Designing a minibinder for a Desulfovermiculus coiled-coil protein

The starting design is an 88-residue minibinder that lays two helices against its largely helical target, a coiled coil domain-containing protein from Desulfovermiculus.

Target: MRTREEYIQDLKEKLDELNSKIDELQLQGKLAEMESRQEYEQQVQKFTDRRDEILERLNKMRDSSDEAWEDLRKGVDQAWSHLKEAFEQARSHFK

Starting design: SISEILEYIIEAVEEALKKLEEMIRRKKREIEEEEDEGRREDLEEQLQILKALYELMMPLLKILKILLRVARRRERRERGGGGGEEEQ

Backbone model:
Amino acid sequence: MRTREEYIQDLKEKLDELNSKIDELQLQGKLAEMESRQEYEQQVQKFTDRRDEILERLNKMRDSSDEAWEDLRKGVDQAWSHLKEAFEQARSHFK
Amino acid sequence: SISEILEYIIEAVEEALKKLEEMIRRKKREIEEEEDEGRREDLEEQLQILKALYELMMPLLKILKILLRVARRRERRERGGGGGEEEQ
Repeated sequence: MRTREEYIQDLKEKLDELNSKIDELQLQGKLAEMESRQEYEQQVQKFTDRRDEILERLNKMRDSSDEAWEDLRKGVDQAWSHLKEAFEQARSHFK
Repeated sequence: SISEILEYIIEAVEEALKKLEEMIRRKKREIEEEEDEGRREDLEEQLQILKALYELMMPLLKILKILLRVARRRERRERGGGGGEEEQ
């Protein structure tokens, strides 16, 4: 069973990895040559701001009761699992 | 093709957003029904986190749509170039 600190760190790593993939695509130069570069950069900033907000709020709930924390964790896991399901459905469509 | 992969990912993210909206609506009802102020405050913070997750997925969806636009444009150039132009 993960501690609350381990859960927050695990989620941070997942969000940081996604942020890095987004930044890598931008740096590969494909978007540097595209008319949409400015729009892309704007959305990356919004993503980063929301990532930071999620992590900040999770840290504030670190001291919550066990019941409140487990309810929160289940909600966050459920939301993340929907995104994961989305990627799996996309992959299966090509097989 | 890249555009076909992006189309399916976009549809899947849109479905995930609908499920997250449902989770948010459900949490709002829990807050309205909760009589204890301490528990209500915990539920309110949980609601704010769910909203932040929703707002995280919205720019991700927009990024995917930008990438789809780019992919479709490139695929059109490749078809046109392959069909009528000499290779450089």

The binder's first helix runs along the target from G75 to F94. Its second sets I49, L56, L60 and I63 against target side chains including L72, I54, F47 and I22, while E45 and R69 form salt bridges. All structures and effects here come from comparing computer predictions, not from measurement.

Each step alters the reference, the best design so far. Substituted residues always belong to the binder, and the partners they touch belong to the target.

1. Q: A52 touches target E53 and I54, E55 touches R50, and M57 touches L83. Rate A52L, E55A and M57Y: do they help, hurt or make no difference? A: They hurt predicted binding and are dropped. L52 adds R57, A55 keeps R50, and Y57 hydrogen-bonds to the backbone of A79. The contacts do not explain the loss, though larger side chains may crowd the helices.

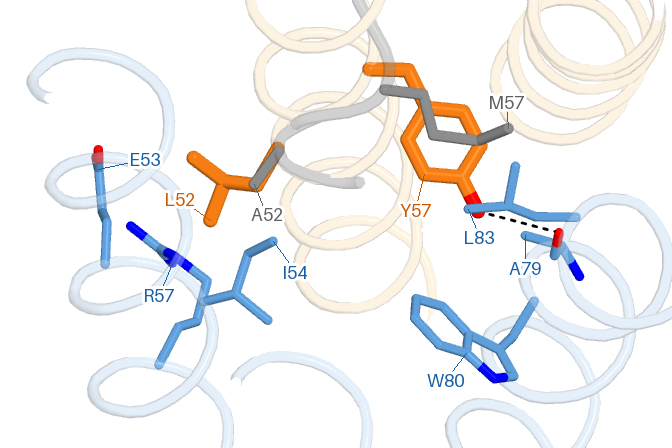
A52L and M57Y near target E53, I54, R57, A79 and L83, with old side chains gray, new ones orange and target residues blue. Each close-up shows one of several predicted models, with close polar atoms joined by dashes; the text counts only contacts that most of the models share.

2. Q: K62 touches target Q43, I66 touches E39 and Y40, and L67 touches L25 and Y40. Could K62Q, I66M and L67Q boost affinity? A: No, predicted binding stays level, so the starting design remains the reference. M66 adds S36 and Q67 bonds to the backbone of L25, but losing the binder's R69 salt bridge may offset this.

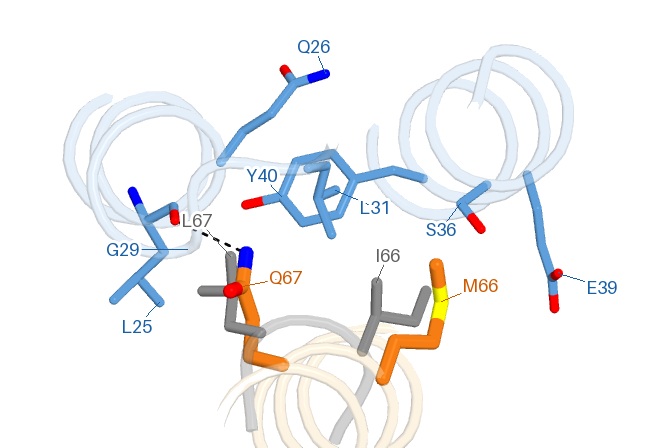
L67Q and I66M near target L25, S36, E39 and Y40.

3. Q: I2 has no steady partner, and P59 lies against target Q43, K46 and F47. Are I2F and P59A harmful or helpful to the complex? A: Helpful in the prediction, and both enter the reference. F2 reaches L25, Q28, G29 and F94, while A59 keeps K46 and F47. The ring may cover exposed nonpolar surface, and removing proline may steady the second helix; their effects cannot be separated.

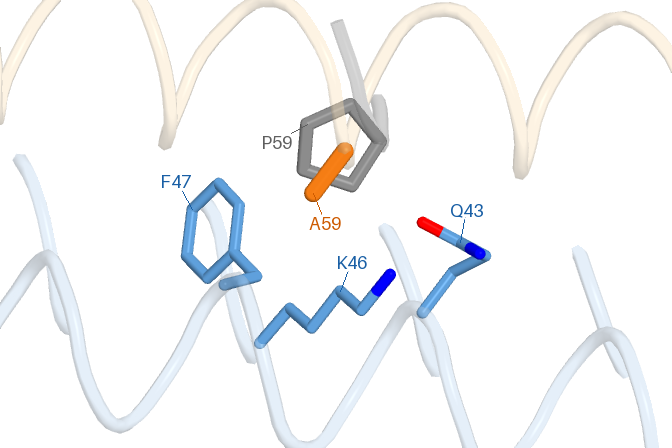
P59A near target Q43, K46 and F47.

4. Q: K19 touches target H82, while E45 touches M61 and forms salt bridges with R57 and K60. Do K19R and E45D do anything to binding? A: Not really, by the prediction, and the reference stands. R19 keeps H82, but the shorter D45 retains only M61. These salt bridges may add little, as is common near water.

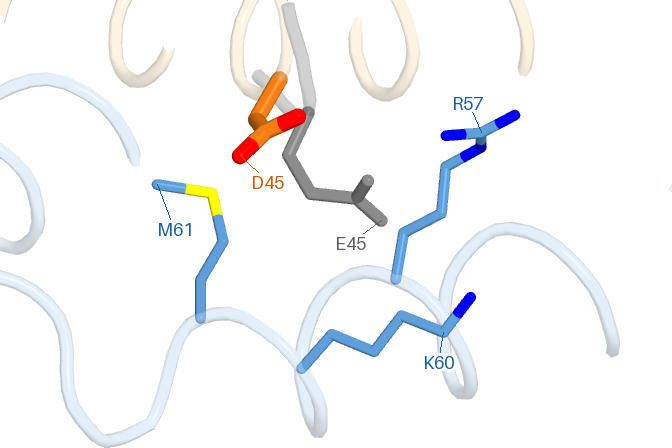
E45D near target R57, K60 and M61.

5. Q: R39 grazes target E67, and D42 grazes M61. How would you rate R39K with D42E? A: Neutral for predicted binding, so neither is kept. K39 has no steady partner, while E42 hydrogen-bonds to the backbone of S65. Both keep their charge, which may explain the small effect.

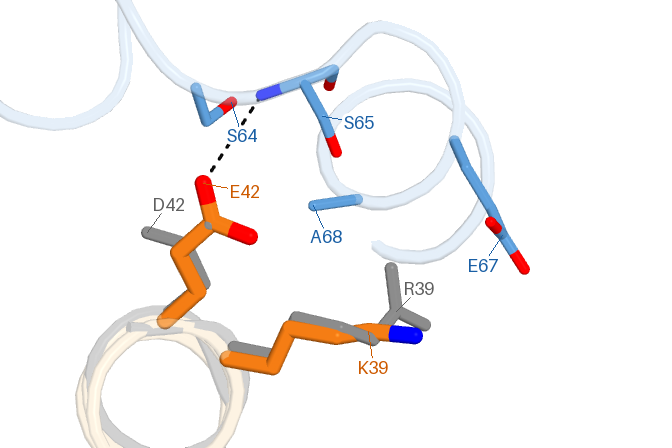
D42E and R39K near target S65, E67 and A68.

6. Q: L20 touches target A79, K62 touches Q43 near the like-charged K46, and R69 bonds with S36 and E39. Could L20I, K62F and R69P tighten binding? A: No, computed binding holds level and they are set aside. I20 and F62 keep A79 and Q43, while P69 loses its partners. Relieved repulsion may balance the lost bonds, or neither may matter much.

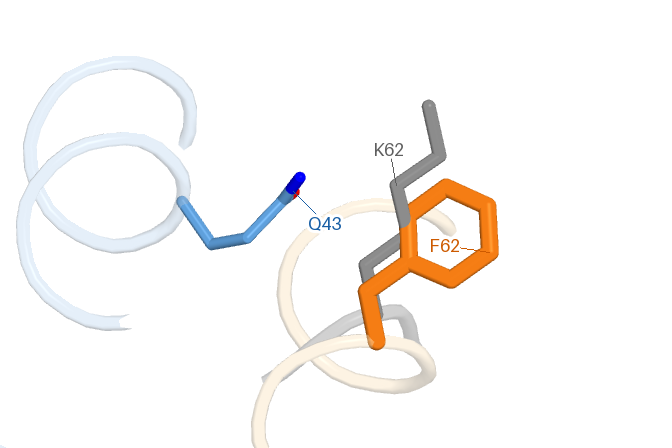
K62F beside target Q43.

7. Q: L6 brushes target L25, and L60 nestles among I22, F47, L83 and F87. Are L6K and L60F harmful or helpful? A: Neither; the modelled effect is roughly neutral and the reference stays. K6 has no steady contact, and F60 adds A86. This nonpolar patch seems to accept a ring without rewarding it.

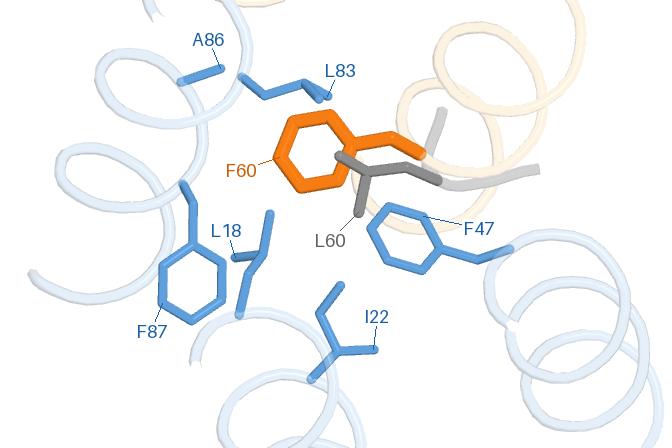
L60F among target I22, F47, L83, A86 and F87.

8. Q: L56 sits among target L15, F47, R50, R51 and I54, and A59 touches K46 and F47. Do L56R and A59Y affect binding at all? A: Yes, they are predicted to weaken it and are discarded. R56 hydrogen-bonds to N19 and the backbones of L15 and F47, and Y59 adds R50. Burying a positive charge near target arginines may cost more than those bonds repay, though the bulky tyrosine could also be responsible.

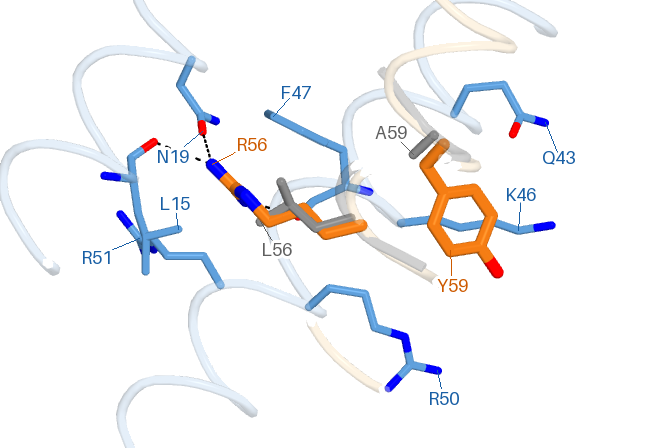
L56R and A59Y near target L15, N19, K46, F47 and R50.

9. Q: M23 touches target G75, R39 skims E67, and L56 occupies the pocket by F47. Rate M23T, R39F and L56M. A: They are neutral in the prediction and not retained. T23 only grazes Q78, F39 rests on E67, and M56 keeps all of leucine's partners, probably because it is similarly sized and nonpolar.

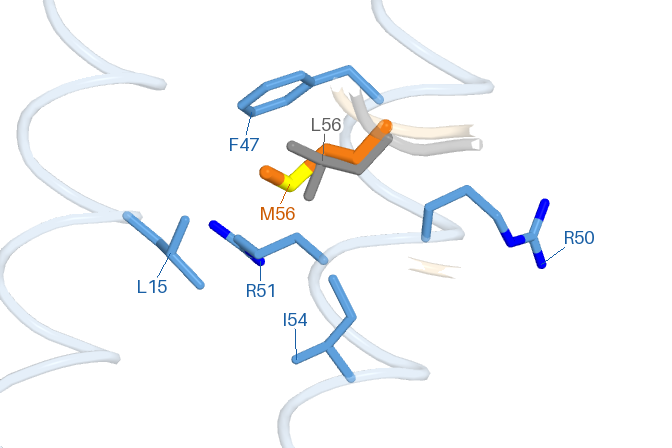
L56M among target L15, F47, R50, R51 and I54.

10. Q: Y8 touches target A86 and Q89, Q46 touches M61 and A68, and L64 brushes L25. Could Y8W, Q46E and L64V raise affinity? A: No, it is expected to stay level, leaving the reference unchanged. W8 makes only glancing contacts and V64 none that last. E46 reaches L72 but lies beside the like-charged D71, which may cancel any gain.

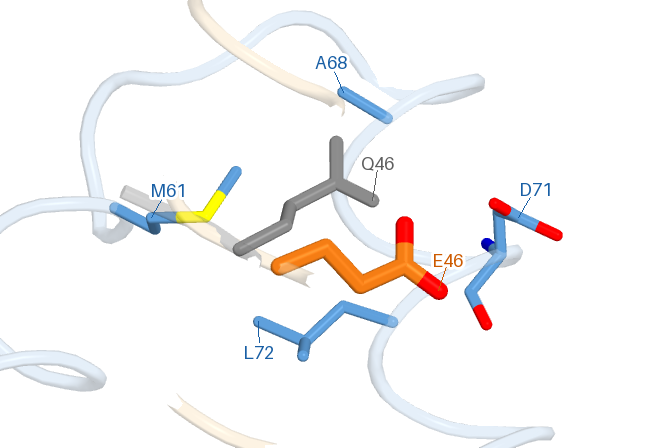
Q46E near target M61, A68, D71 and L72.

11. Q: E55 touches target R50, and L67 touches L25, L31 and Y40. Are E55D and L67F harmful or helpful? A: Neither, as modelled, so they are dropped. D55 keeps R50 and F67 adds Q26 and G29. The binder's F2 meanwhile loses Q28 and G29, so contact may simply be redistributed.

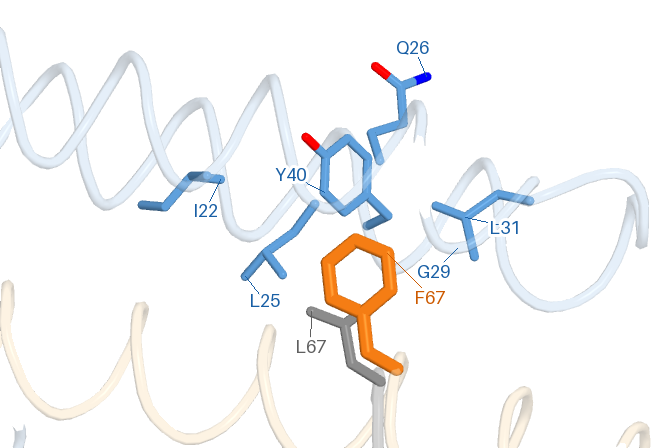
L67F near target L25, Q26, G29, L31 and Y40.

12. Q: K19 rests on target H82, and D42 just reaches M61. Do K19L and D42Q change binding? A: Not appreciably in the prediction, and the reference holds. L19 shifts to Q78, and Q42 skims M61, S64, S65 and A68. Neither original charge appears essential.

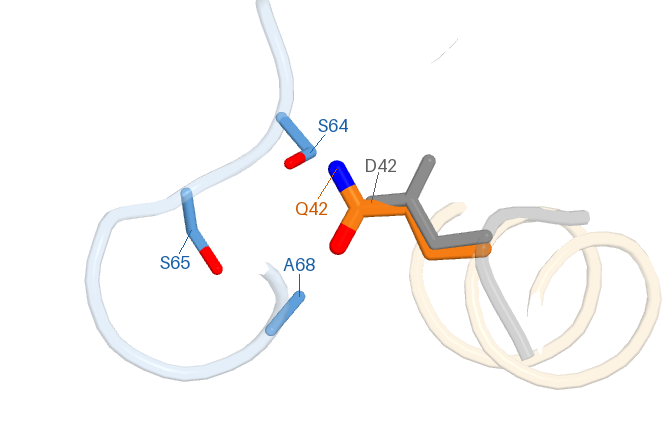
D42Q near target S64, S65 and A68.

13. Q: L53 touches target I54 and V76, and E55 touches R50. Do L53Y and E55Y help, hurt or do nothing? A: Their computed effect is neutral, and neither is adopted. Both tyrosines keep the old partners, so their bulk seems to find no extra surface.

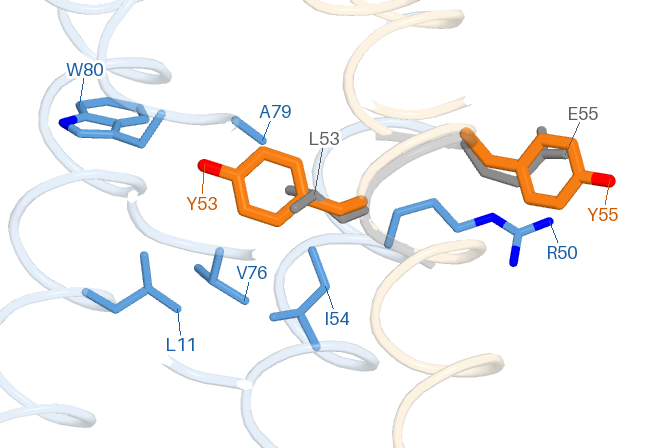
L53Y and E55Y near target R50, I54 and V76.

14. Q: L60 lies in the patch around target F87, K62 touches Q43 near K46, and I66 touches E39 and Y40. Could L60M, K62Q and I66V boost binding? A: No, predicted binding is level and the reference stays. M60 adds L18, Q62 keeps Q43, and V66 trades Y40 for S36. Removing the charge at binder position 62 again brings no evident gain, suggesting the repulsion is mild.

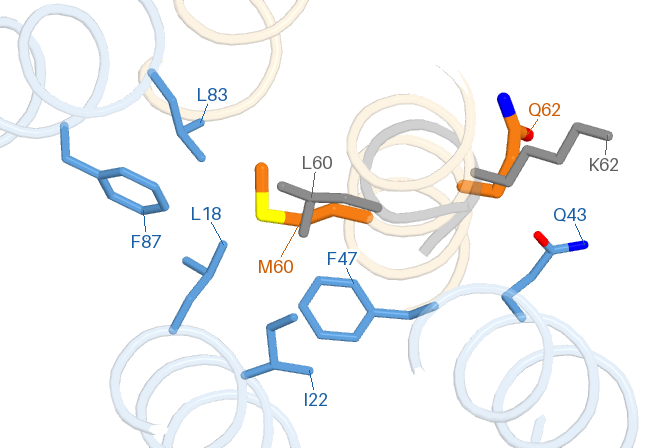
L60M and K62Q near target L18, I22, Q43, F47 and F87.

15. Q: I5 touches target H93 and F94, Q46 touches M61 and A68, and R73 pairs with E33. Are I5F, Q46I and R73K harmful or helpful? A: Helpful to the predicted complex, and all three join the reference. F5 spans L25, A90 and F94, I46 contacts M61, D71 and L72, and K73 keeps the salt bridge. Better nonpolar packing is a plausible reason, though the binder's K27 and R39 also gain salt bridges and no substitution is isolated.

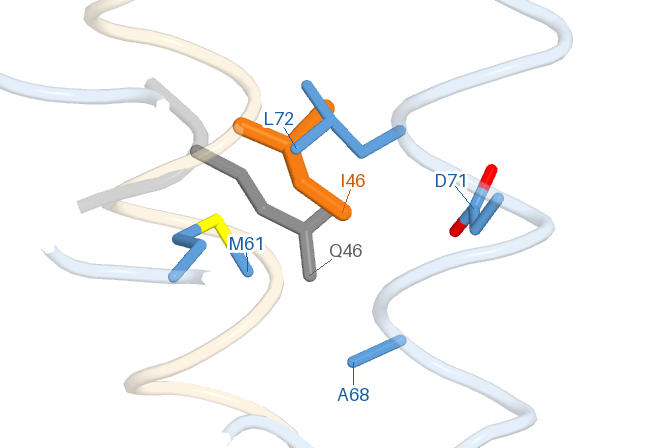
Q46I near target M61, A68, D71 and L72.

16. Q: Q48 touches target R57, L50 touches G75, and A52 touches E53 and I54. Do Q48R, L50F and A52L do anything to binding? A: Not really, as computed, and they are left out. R48 brings a like charge near R57, while F50 and L52 keep the old partners. Leucine's tolerance here hints that step 1 suffered from its other substitutions or their combination.

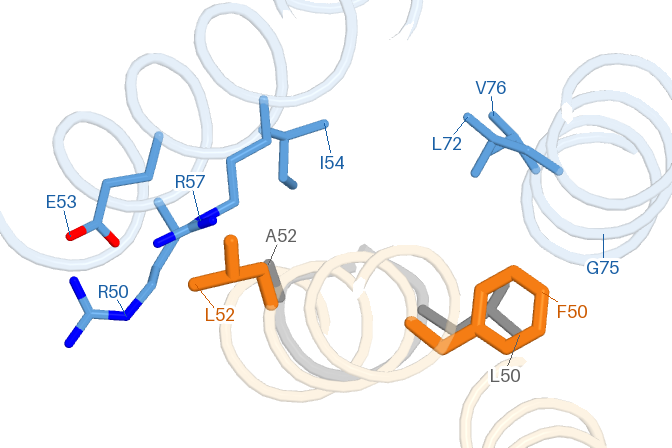
A52L and L50F near target E53, I54 and G75.

17. Q: A12 touches target A86, and Q48 touches R57. How do A12E and Q48M rate? A: Neutral for predicted binding, so the reference stands. Both keep their partners, perhaps because these sites leave room for long side chains to point toward water.

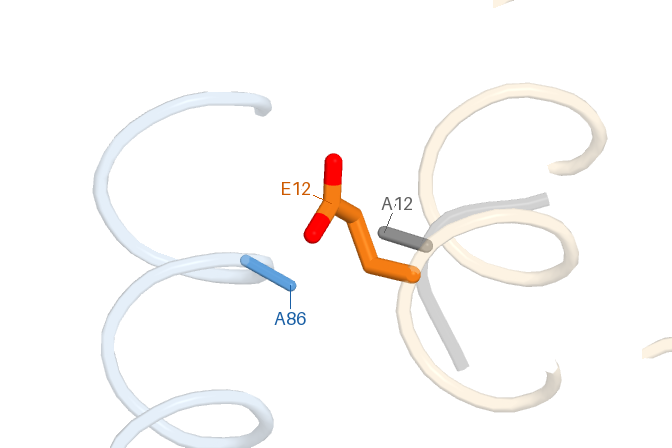
A12E beside target A86.

18. Q: I49 touches target R57, L58 and L72, and L56 fills the pocket by F47. Could I49N and L56M improve affinity? A: No, modelled affinity stays level and neither is kept. N49 loses L58, while M56 again preserves leucine's contacts. Position 49 seems less demanding than its nonpolar partners suggest.

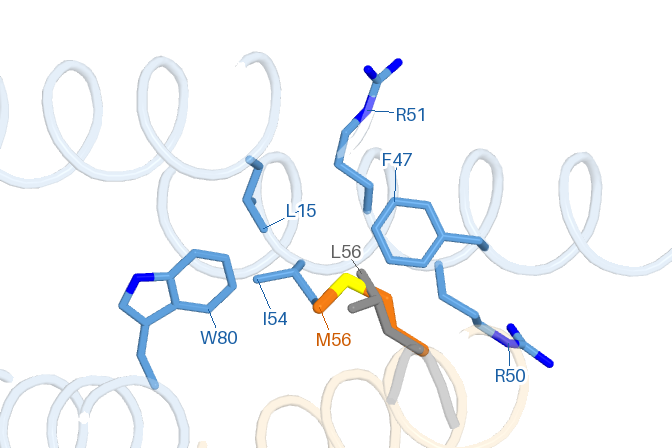
L56M among target L15, F47, R50, R51 and I54.

19. Q: D42 touches target A68, L60 touches I22, F47, L83 and F87, and V70 touches L31. Are D42E, L60V and V70N harmful or helpful? A: Helpful by the prediction, and all three are carried forward. E42 hydrogen-bonds to S65, V60 gives up L83, and N70 keeps L31 while bonding to the backbone of G29. The new hydrogen bonds may contribute, but D42E was part of a neutral pair in step 5, and credit cannot be assigned.

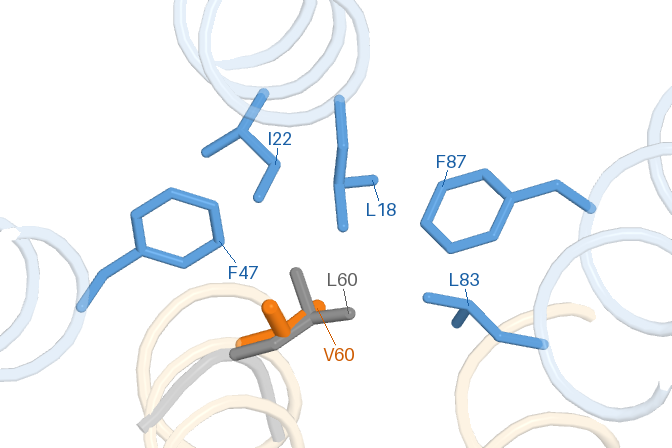
L60V near target I22, F47, L83 and F87.

The best design comes from step 19 and carries I2F, I5F, D42E, Q46I, P59A, L60V, V70N and R73K. It is predicted to bind far better than the start, with a confidently modelled interface.

Final design: SFSEFLEYIIEAVEEALKKLEEMIRRKKREIEEEEDEGRREELEEILQILKALYELMMAVLKILKILLRNARKRERRERGGGGGEEEQ

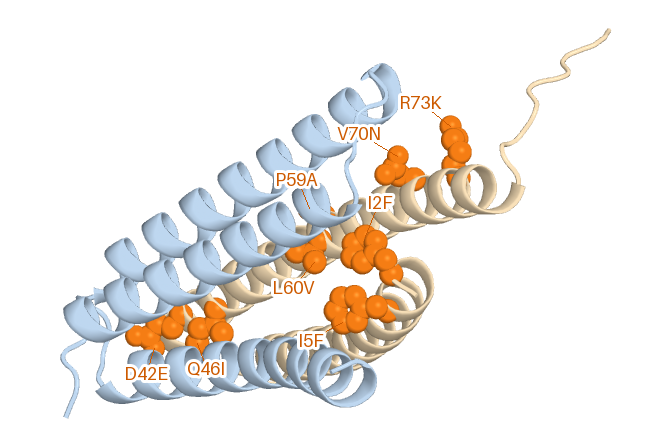
The whole final complex, with the target pale blue, the binder pale orange and side chains that differ from the start as orange spheres.

What does this target want? The predictions favor nonpolar packing along both binder helices: phenylalanines at 2 and 5 over target L25 and its surroundings, isoleucine at 46 against M61 and L72, leucine or methionine at 56 beside F47, and alanine at 59. Binder position 60 accepts several nonpolar sizes, with valine in the best design, and the unvaried I63 packs against target I22, Y40 and V44. Toward the ends of the interface, the favored design uses polar side chains, with binder E42 and N70 bonding to target S65 and the backbone of G29. These preferences all come from grouped substitutions.

The predictions argue against arginine at binder position 56 together with tyrosine at 59, and against combining A52L, E55A and M57Y. Both sets add hydrogen bonds yet lower predicted binding, and most changes in surface charge or bulk leave it level, so a new contact alone is a poor reason to keep a substitution.